# Two Helices Against a Strand and a Loop: A Minibinder for a DUF4145 Domain

The target is a DUF4145 domain-containing protein from Streptomyces, and the sequence shown may be one domain of it. The binder is a 70-residue minibinder. Nothing here was measured in a laboratory: the structures and the binding effects are all computational predictions.

Target sequence: MLIARSAQEAHLYMDLRACACGAAGFDRQHRLEERNGALVSVYEGVCPACGTTRVFEFTLSDDRPPEPPAFGGAEPSRVLDPGEFLWVADQVSTESGLRLLSAPLAEHRAIGAATAYAIAALEEVAKFLPEHADRVPEDRFTSRLGQEMYAKDPTRFTRQDITAALELKRRIAAGTRQFGTQQG

Starting design: MSEPSPFDRFYKDDKKLFIDYLRRYGFSREEAERIWDDFLRFLGPDPKDRAEFVRSFRRYARAKIRRRRR

Predicted complex (target, then binder):
Amino acid sequence: MLIARSAQEAHLYMDLRACACGAAGFDRQHRLEERNGALVSVYEGVCPACGTTRVFEFTLSDDRPPEPPAFGGAEPSRVLDPGEFLWVADQVSTESGLRLLSAPLAEHRAIGAATAYAIAALEEVAKFLPEHADRVPEDRFTSRLGQEMYAKDPTRFTRQDITAALELKRRIAAGTRQFGTQQG
Amino acid sequence: MSEPSPFDRFYKDDKKLFIDYLRRYGFSREEAERIWDDFLRFLGPDPKDRAEFVRSFRRYARAKIRRRRR
């Protein structure tokens, strides 16, 4: 049974799972259903490429969901691995950088949101570090994408590199806020 | 000034109804507001279907009411 800590976690999980036909993404509707006295999040839609119905169901976590862009509380994800979170942080960071180069003032609010999302994803990677360990254990990489990310550069999953990445992103976020508030 | 999100009015009106509903079942305003925030964070920012939103709204509230009564 899939357990979602938040809507953001559920959406990322689904976005990283291609249709059997190979197509990424699908338009989906979300509803809550009651089953045996418990609530289940149901996402249902149709693959735009092949027309197959796609359904994902999540048990809601008992913990309170965090304010977006955070994915969950202190405990690591039960449905996504650290490589998947690092991958999405990279994707969002790359897109943000390209937009900032082309239209820096006009894009500040969107870039701030994207940077906050990347920080949230990096914070999820950090949750996979055992308390006194220097690196995320290899057995935490359970997805094909996550295993590819680990194999590409295992040093990115060390305490030192995760800490450095977070520190850099937080400086960017602070700079973006200062620049954006000058217009207020 | 930034313009309000197109969803601000939608959620604001529904929040009042949700709070009032839970208050009738003994929840404090503070408790009801916390439960509303949790509902939105589980549902996410996709209220394309008003009827499904309202059904989810009621299901979530009823689950909290049942849990309180046990």
């Amino acid at each position: 049974m899939l357990i979602a800590r938040s809507a953001q976690e559920a959406h990322l999980y689904m976005d990283l799972r291609a249709c059997a036909c190979g197509a990424a993404g699908f338009d989906r509707q979300h509803r809550l259903e009651e089953r045996n006295g418990a609530l289940v999040s149901v996402y249902e839609g149709v693959c735009p490429a092949c027309g197959t119905t796609r359904v994902f169901e999540f048990t809601l976590s008992d913990d309170r969901p965090p304010e977006p862009p955070a994915f969950g509380g202190a405990e690591p994800s039960r449905v996504l691995d650290p490589g998947e979170f690092l991958w999405v942080a990279d994707q969002v960071s790359t897109e943000s950088g390209l937009r900032l180069l082309s239209a820096p003032l006009a894009e500040h609010r969107a870039i701030g949101a994207a940077t906050a999302y990347a920080i949230a994803a990096l914070e999820e990677v950090a949750k996979f570090l055992p308390e006194h360990a220097d690196r995320v254990p290899e057995d935490r990489f359970t997805s094909r994408l996550g295993q590819e990310m680990y194999a590409k550069d295992p040093t990115r999953f060390t305490r030192q590199d995760i800490t450095a990445a977070l520190e850099l992103k937080r400086r960017i976020a602070a700079g973006t806020r200062q620049f954006g508030t000058q217009q207020g | 000034m930034s313009e309000p999100s197109p969803f601000d009015r939608f959620y604001k009106d529904d929040k009042k109804l949700f709070i009032d509903y839970l208050r009738r079942y003994g929840f404090s305003r503070e408790e009801a507001e916390r439960i509303w925030d949790d509902f939105l964070r589980f549902l996410g920012p996709d209220p394309k279907d008003r009827a499904e939103f309202v059904r989810s709204f009621r299901r979530y509230a009823r689950a909290k009411i049942r849990r309180r009564r046990r």

In the starting model, helices 2 and 3 of the binder carried the contacts. Helix 2 ran along a target loop, where binder D38 formed a salt bridge with target R64 and binder R41 lay over P65, P66, E67 and P68. Further along the same helix, F39 met target L32, F42 reached S6, L60 and P65, and L43 sat against H30. Helix 3 covered a target strand: binder S56, R59 and Y60 gathered around L32, A63 touched L39, and R66 formed a salt bridge with target E34. One feature looked awkward. Binder R34 and R41 both sat close to target R64, positive charge near positive charge.

## Helix 2 and the R64 loop

The first variant combined two swaps, L43R at the end of helix 2 and E52P in helix 3. Predicted affinity was lower, so the starting design remained the best design so far. L43 had rested on target H30 and E52 on target R31, but the variant's model was too uncertain to show what replaced those contacts. Proline tends to disrupt helices, which may have contributed, though the pair cannot be separated.

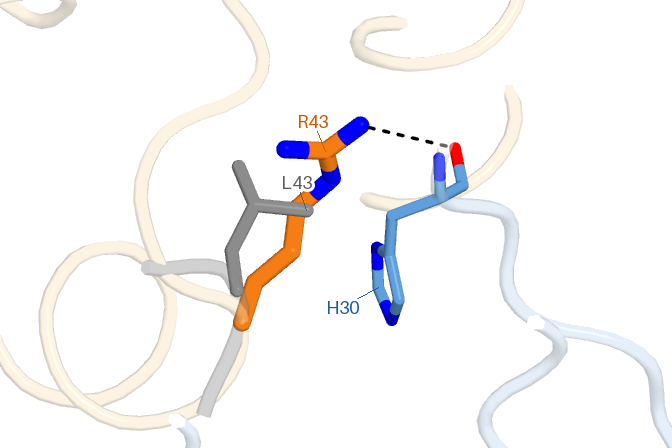
The L43R swap beside target H30, with the old side chain in gray, the new one in orange and the target's residues in blue. Here and below, any dashes link polar atoms that lie close in one sampled model; the text follows the consensus of the predictions, so the two can differ.

The next variant carried a single swap, D38V, in the middle of helix 2. Its predicted affinity was lower, and it was not carried forward. D38 had paired with target R64 and also touched P65. Valine has no charge, so it cannot form that salt bridge, a likely reason for the drop. The new pose was not reliable enough to read further.

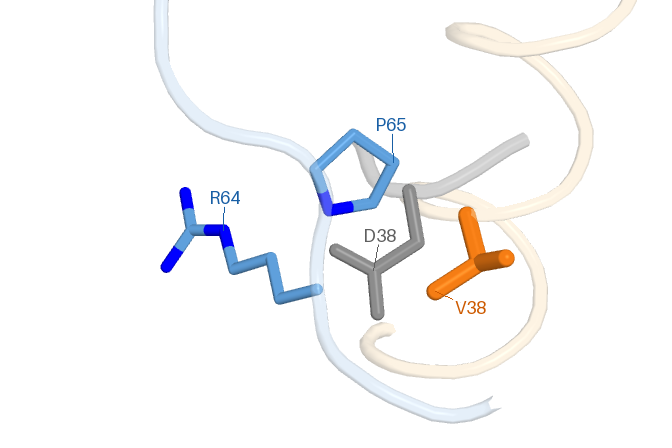
The D38V swap, with target residues R64 and P65.

D38G was then tried together with R41A, one helical turn along. Predicted affinity was again lower, and the starting design stayed in place. Both swaps cut side chains back: glycine lost the charge that had paired with R64, and alanine lost the long arm that had covered P65, P66, E67 and P68. Either loss could have mattered, and without a dependable pose their shares stay unknown.

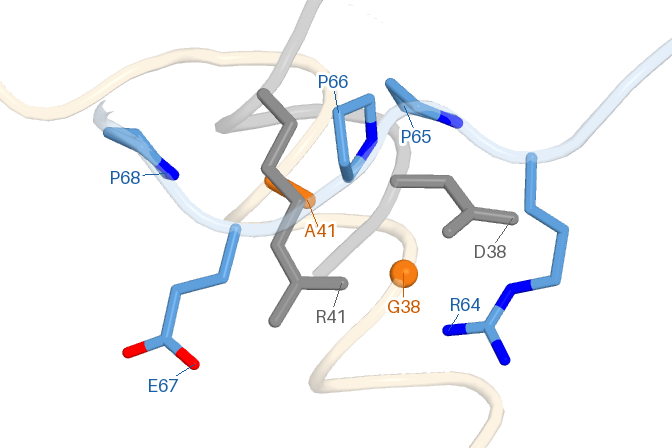
The D38G and R41A swaps, laid onto the earlier design's pose, near target residues R64, P65, P66, E67 and P68.

## Position 42, facing the A4–A7 segment

F42W replaced one aromatic residue on helix 2 with a larger one. Predicted affinity was much higher, and this variant became the best design so far. F42 had touched target S6, L60 and P65. W42 kept all three and added A4, R5 and A7, while its backbone gained a hydrogen bond to H30. Tryptophan's greater size probably let it cover more of this surface. Nearby, the R41 side chain now bonded to the backbone of P65, in place of an earlier backbone-to-backbone bond with A7.

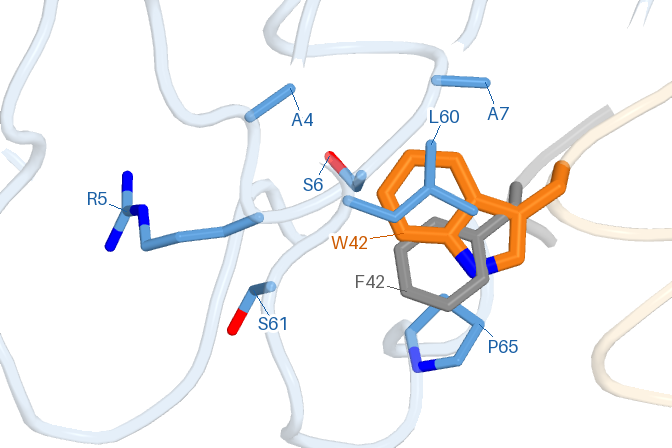
The F42W swap, with target residues A4, R5, S6, A7, L60, S61 and P65.

## Helix 3 over the strand

Attention now moves to helix 3, where S56Q exchanged a small polar residue for a longer one. Predicted affinity was about the same, so the W42 design was kept. The Q56 side chain still bonded to the backbone of target L32 and also reached R31, but the W42 backbone lost its bond to H30. The added reach may have been offset by that loss.

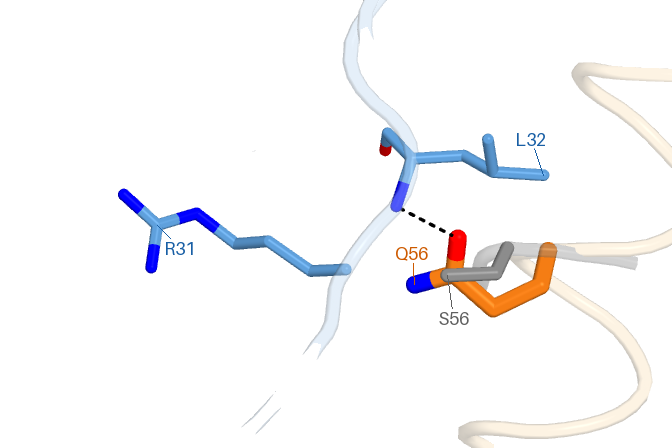
The S56Q swap, with target residues R31 and L32.

R59M, one turn further along helix 3, also left predicted affinity essentially unchanged, and it was not adopted. The R59 side chain had bonded to the backbone of L32 and lain against target E33. M59 gave up both contacts and touched target E34 instead. Evidently the arginine's hydrogen bond was not essential in this model.

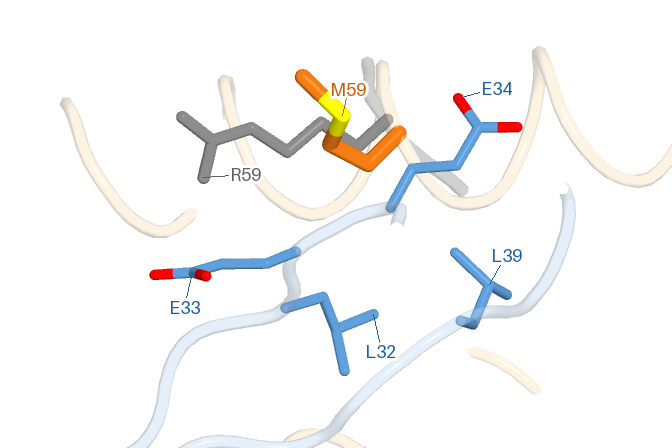
The R59M swap, with target residues L32, E33, E34 and L39.

## Back along helix 2

The next variant paired F39D with R41A. Predicted affinity was much lower, and the best design so far did not change. F39 had rested on target L32, a greasy residue, where a charged aspartate is a poor match. R41 had held the backbone of P65 and covered the neighboring loop, which alanine is too short to do. The pose was unclear, and the two effects cannot be divided.

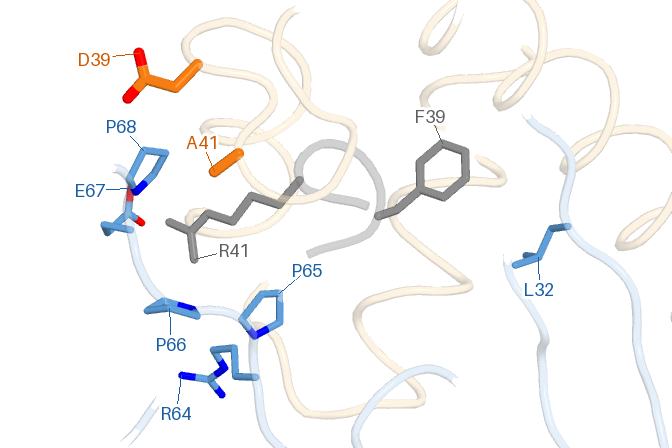
The F39D and R41A swaps, near target residues L32, R64, P65, P66, E67 and P68.

R34D reversed a charge near the start of helix 2. Predicted affinity held steady, so R34 stayed. On paper the swap looked attractive: a positive residue close to target R64 became a negative one that formed a salt bridge with it. D38 already paired with R64, however, so a second partner may have added little.

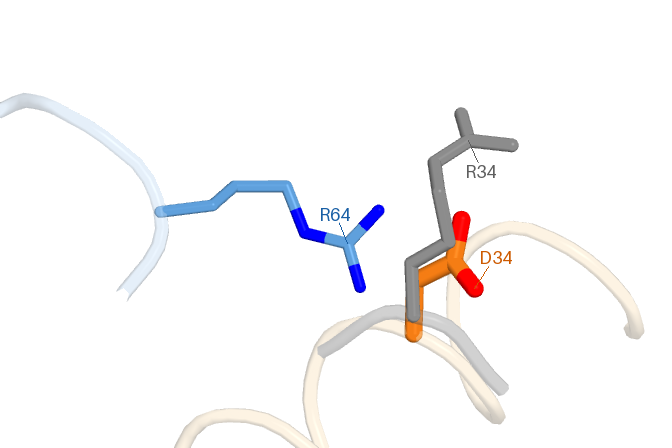
The R34D swap beside target R64.

D38T on helix 2 came together with S56V on helix 3. This variant had much lower predicted affinity and was set aside. Threonine is uncharged and cannot replace the D38 salt bridge with R64; valine's side chain cannot make the hydrogen bond that S56 made to the backbone of L32. No trustworthy pose emerged, so the damage cannot be assigned to one swap.

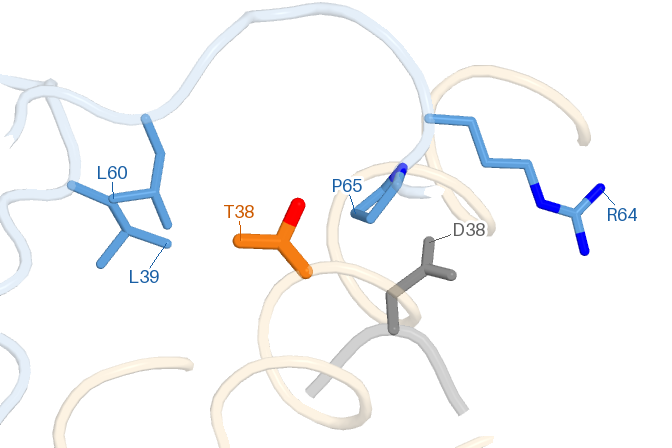
The D38T swap, with target residues L39, L60, R64 and P65.

D38H was joined by R41A. Predicted affinity was lower, and the W42 design remained the reference. Here the model did give a readable pose, and the binder had shifted. The H38 side chain bonded to the backbone of S61 and touched D62, while A41 met only R64 and P65. Binder F18, L22 and Y25 picked up contacts with the strand, but R34 left R64 and the W42 backbone lost its bond to H30. The new contacts apparently did not make up for the D38–R64 salt bridge and the R41 contacts.

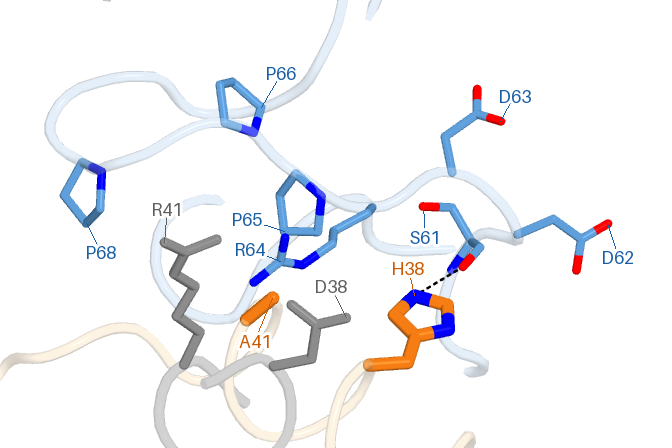
The D38H and R41A swaps, near target residues S61, D62, D63, R64, P65, P66 and P68.

F39I changed only position 39, keeping it greasy but removing the ring. Predicted affinity was much lower, and F39 was retained. The phenylalanine had rested firmly on target L32, whereas I39 made only marginal contact. Isoleucine's smaller side chain probably could not fill the same space.

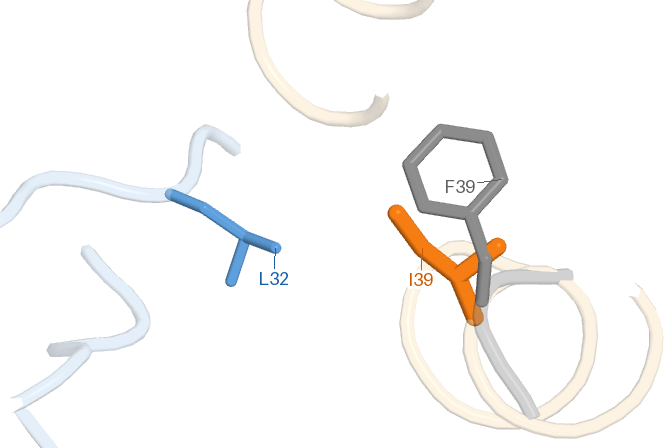
The F39I swap beside target L32.

## Position 43 and H30

L43F placed an aromatic ring at the end of helix 2. Predicted affinity was higher, and the variant became the best design so far. Both side chains lay against target H30. Binder R67 gained a contact with D62, while the W42 backbone lost its bond to H30. These changes do not clearly account for the gain, though phenylalanine's larger surface may have helped.

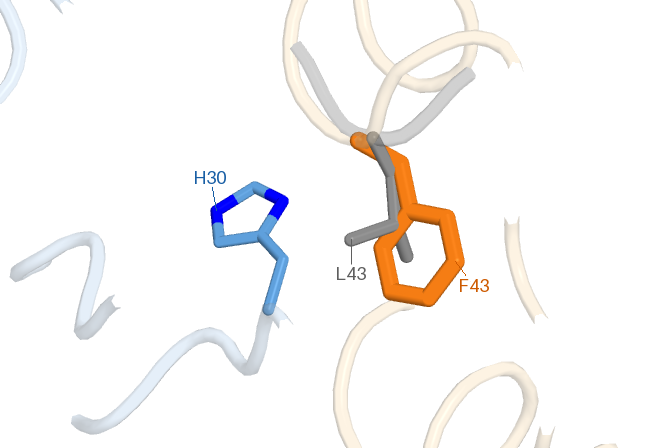
The L43F swap beside target H30.

## The R64 contact and the strand, together

R34Y and D38Y put two tyrosines on the face of helix 2 near the R64 loop. Predicted affinity was much lower, and neither swap was kept. Tyrosine is bulky and uncharged, so the variant lost the aspartate that had paired with R64, a plausible cause. The unsettled pose leaves the part played by R34Y open.

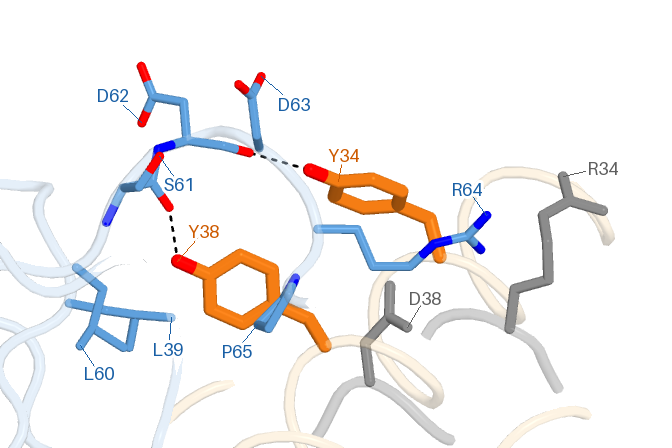
The R34Y and D38Y swaps, near target residues L39, L60, S61, D62, D63, R64 and P65.

Y60F removed a single hydroxyl group from helix 3. Predicted affinity barely moved, so Y60 stayed. Both rings touched target L32 and L39, which suggests that the ring matters more here than the hydroxyl. R67 lost its contact with D62, with no visible cost.

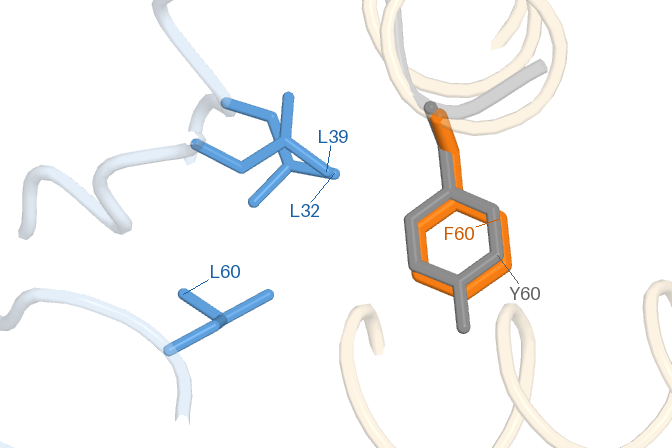
The Y60F swap, with target residues L32, L39 and L60.

R34E and R59I were tried as a pair, one on each helix. Predicted affinity was higher, and both swaps were carried forward. Binder E34 formed a salt bridge with target R64 where R34 had sat as a like charge. I59 gave up the hydrogen bond to the backbone of L32 but rested on L32 and E33. A greasy side chain suits L32, yet neither swap was tested alone, and the related R34D and R59M had each made little difference. The source of the gain is therefore open.

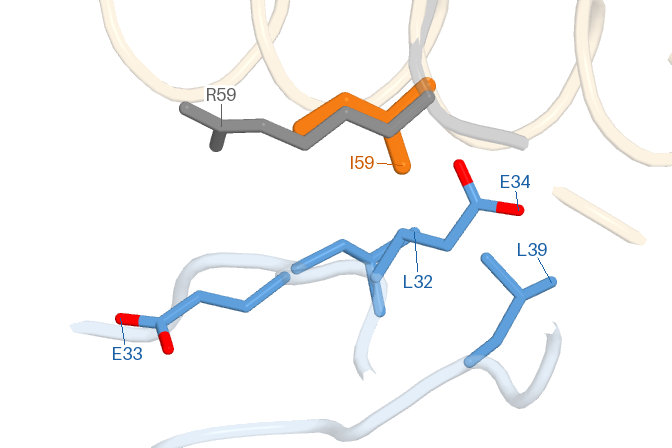
The R59I swap, with target residues L32, E33, E34 and L39.

## The edges of the interface

A63V added a little bulk to helix 3. Predicted affinity was about the same, and A63 was kept. V63 stayed on target L39 and also touched target E34, with which binder R62 formed a new salt bridge. These extra contacts brought no visible benefit, and the model does not show why.

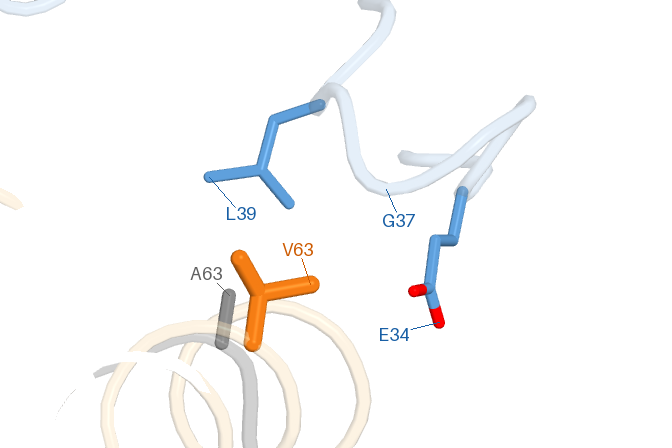
The A63V swap, with target residues E34, G37 and L39.

K48F lies in the loop between the two helices. It too left predicted affinity nearly unchanged and was not adopted. The K48 side chain had bonded to the backbone of target R28, while F48 found no steady partner. Binder D46 meanwhile gained hydrogen bonds to H11 and H30, which may have balanced the loss.

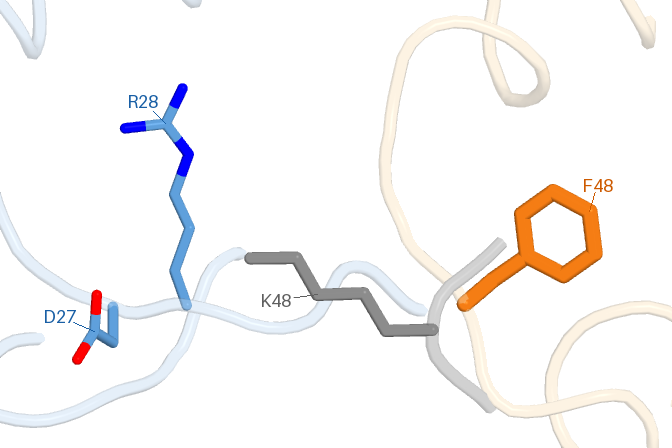
The K48F swap, with target residues D27 and R28.

F43M and S56Y came together. Predicted affinity was higher, and this variant became the best design so far. M43 still rested on H30 but no longer touched R31. Y56 covered R31 and L32, though S56's hydrogen bond to the L32 backbone was gone. D46 gained a hydrogen bond to H30, while K48 and E52 lost contacts with R28 and R31. Tyrosine's larger aromatic surface may have helped, but the pair was not separated.

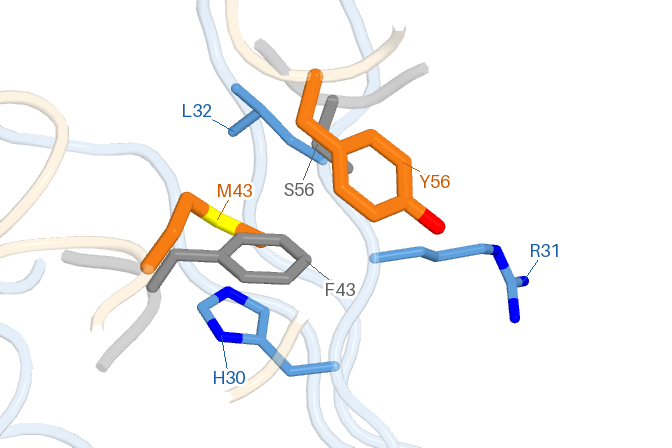
The F43M and S56Y swaps, with target residues H30, R31 and L32.

## The finished interface

That last variant was the best overall, with much higher predicted affinity than the starting design. It differs from the start by R34E, F42W, L43M, S56Y and R59I.

Final design: MSEPSPFDRFYKDDKKLFIDYLRRYGFSREEAEEIWDDFLRWMGPDPKDRAEFVRYFRIYARAKIRRRRR

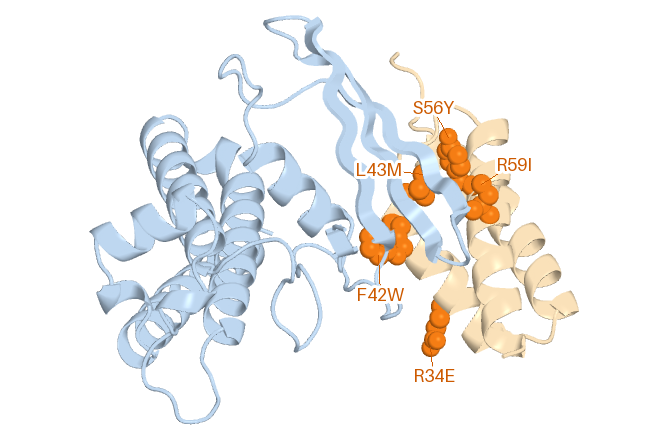
The whole final complex, with the target in pale blue, the binder in pale orange and the side chains that differ from the start as orange spheres.

## What this target wants from a binder

The predictions favor a negative charge facing target R64. Position 38 is the clearest case: every swap away from aspartate lowered predicted affinity, including D38V alone. At position 34 a negative residue is tolerated and may help, but its benefit was never isolated. R41 looks worth keeping for its reach over P65, P66 and E67, although R41A was only ever tested beside another swap.

Position 42 favors a large aromatic, with tryptophan well ahead of phenylalanine against the A4–A7 segment, L60 and P65. Position 39 favored phenylalanine in the designs where it was tested, though it is not among the main contacts of the final model. Position 43, against H30, accepts leucine, phenylalanine or methionine; arginine did poorly there, but only alongside a proline in helix 3.

Around L32 and L39, helix 3 favors greasy or aromatic cover. Position 60 needs its ring but not its hydroxyl, position 63 can stay small, and Y56 and I59 appear in the final design without individual proof. The things to avoid are losing the charge at 38 and shrinking the side chain at 39. Extra contacts at the edges, as with A63V, are no guarantee of higher predicted affinity.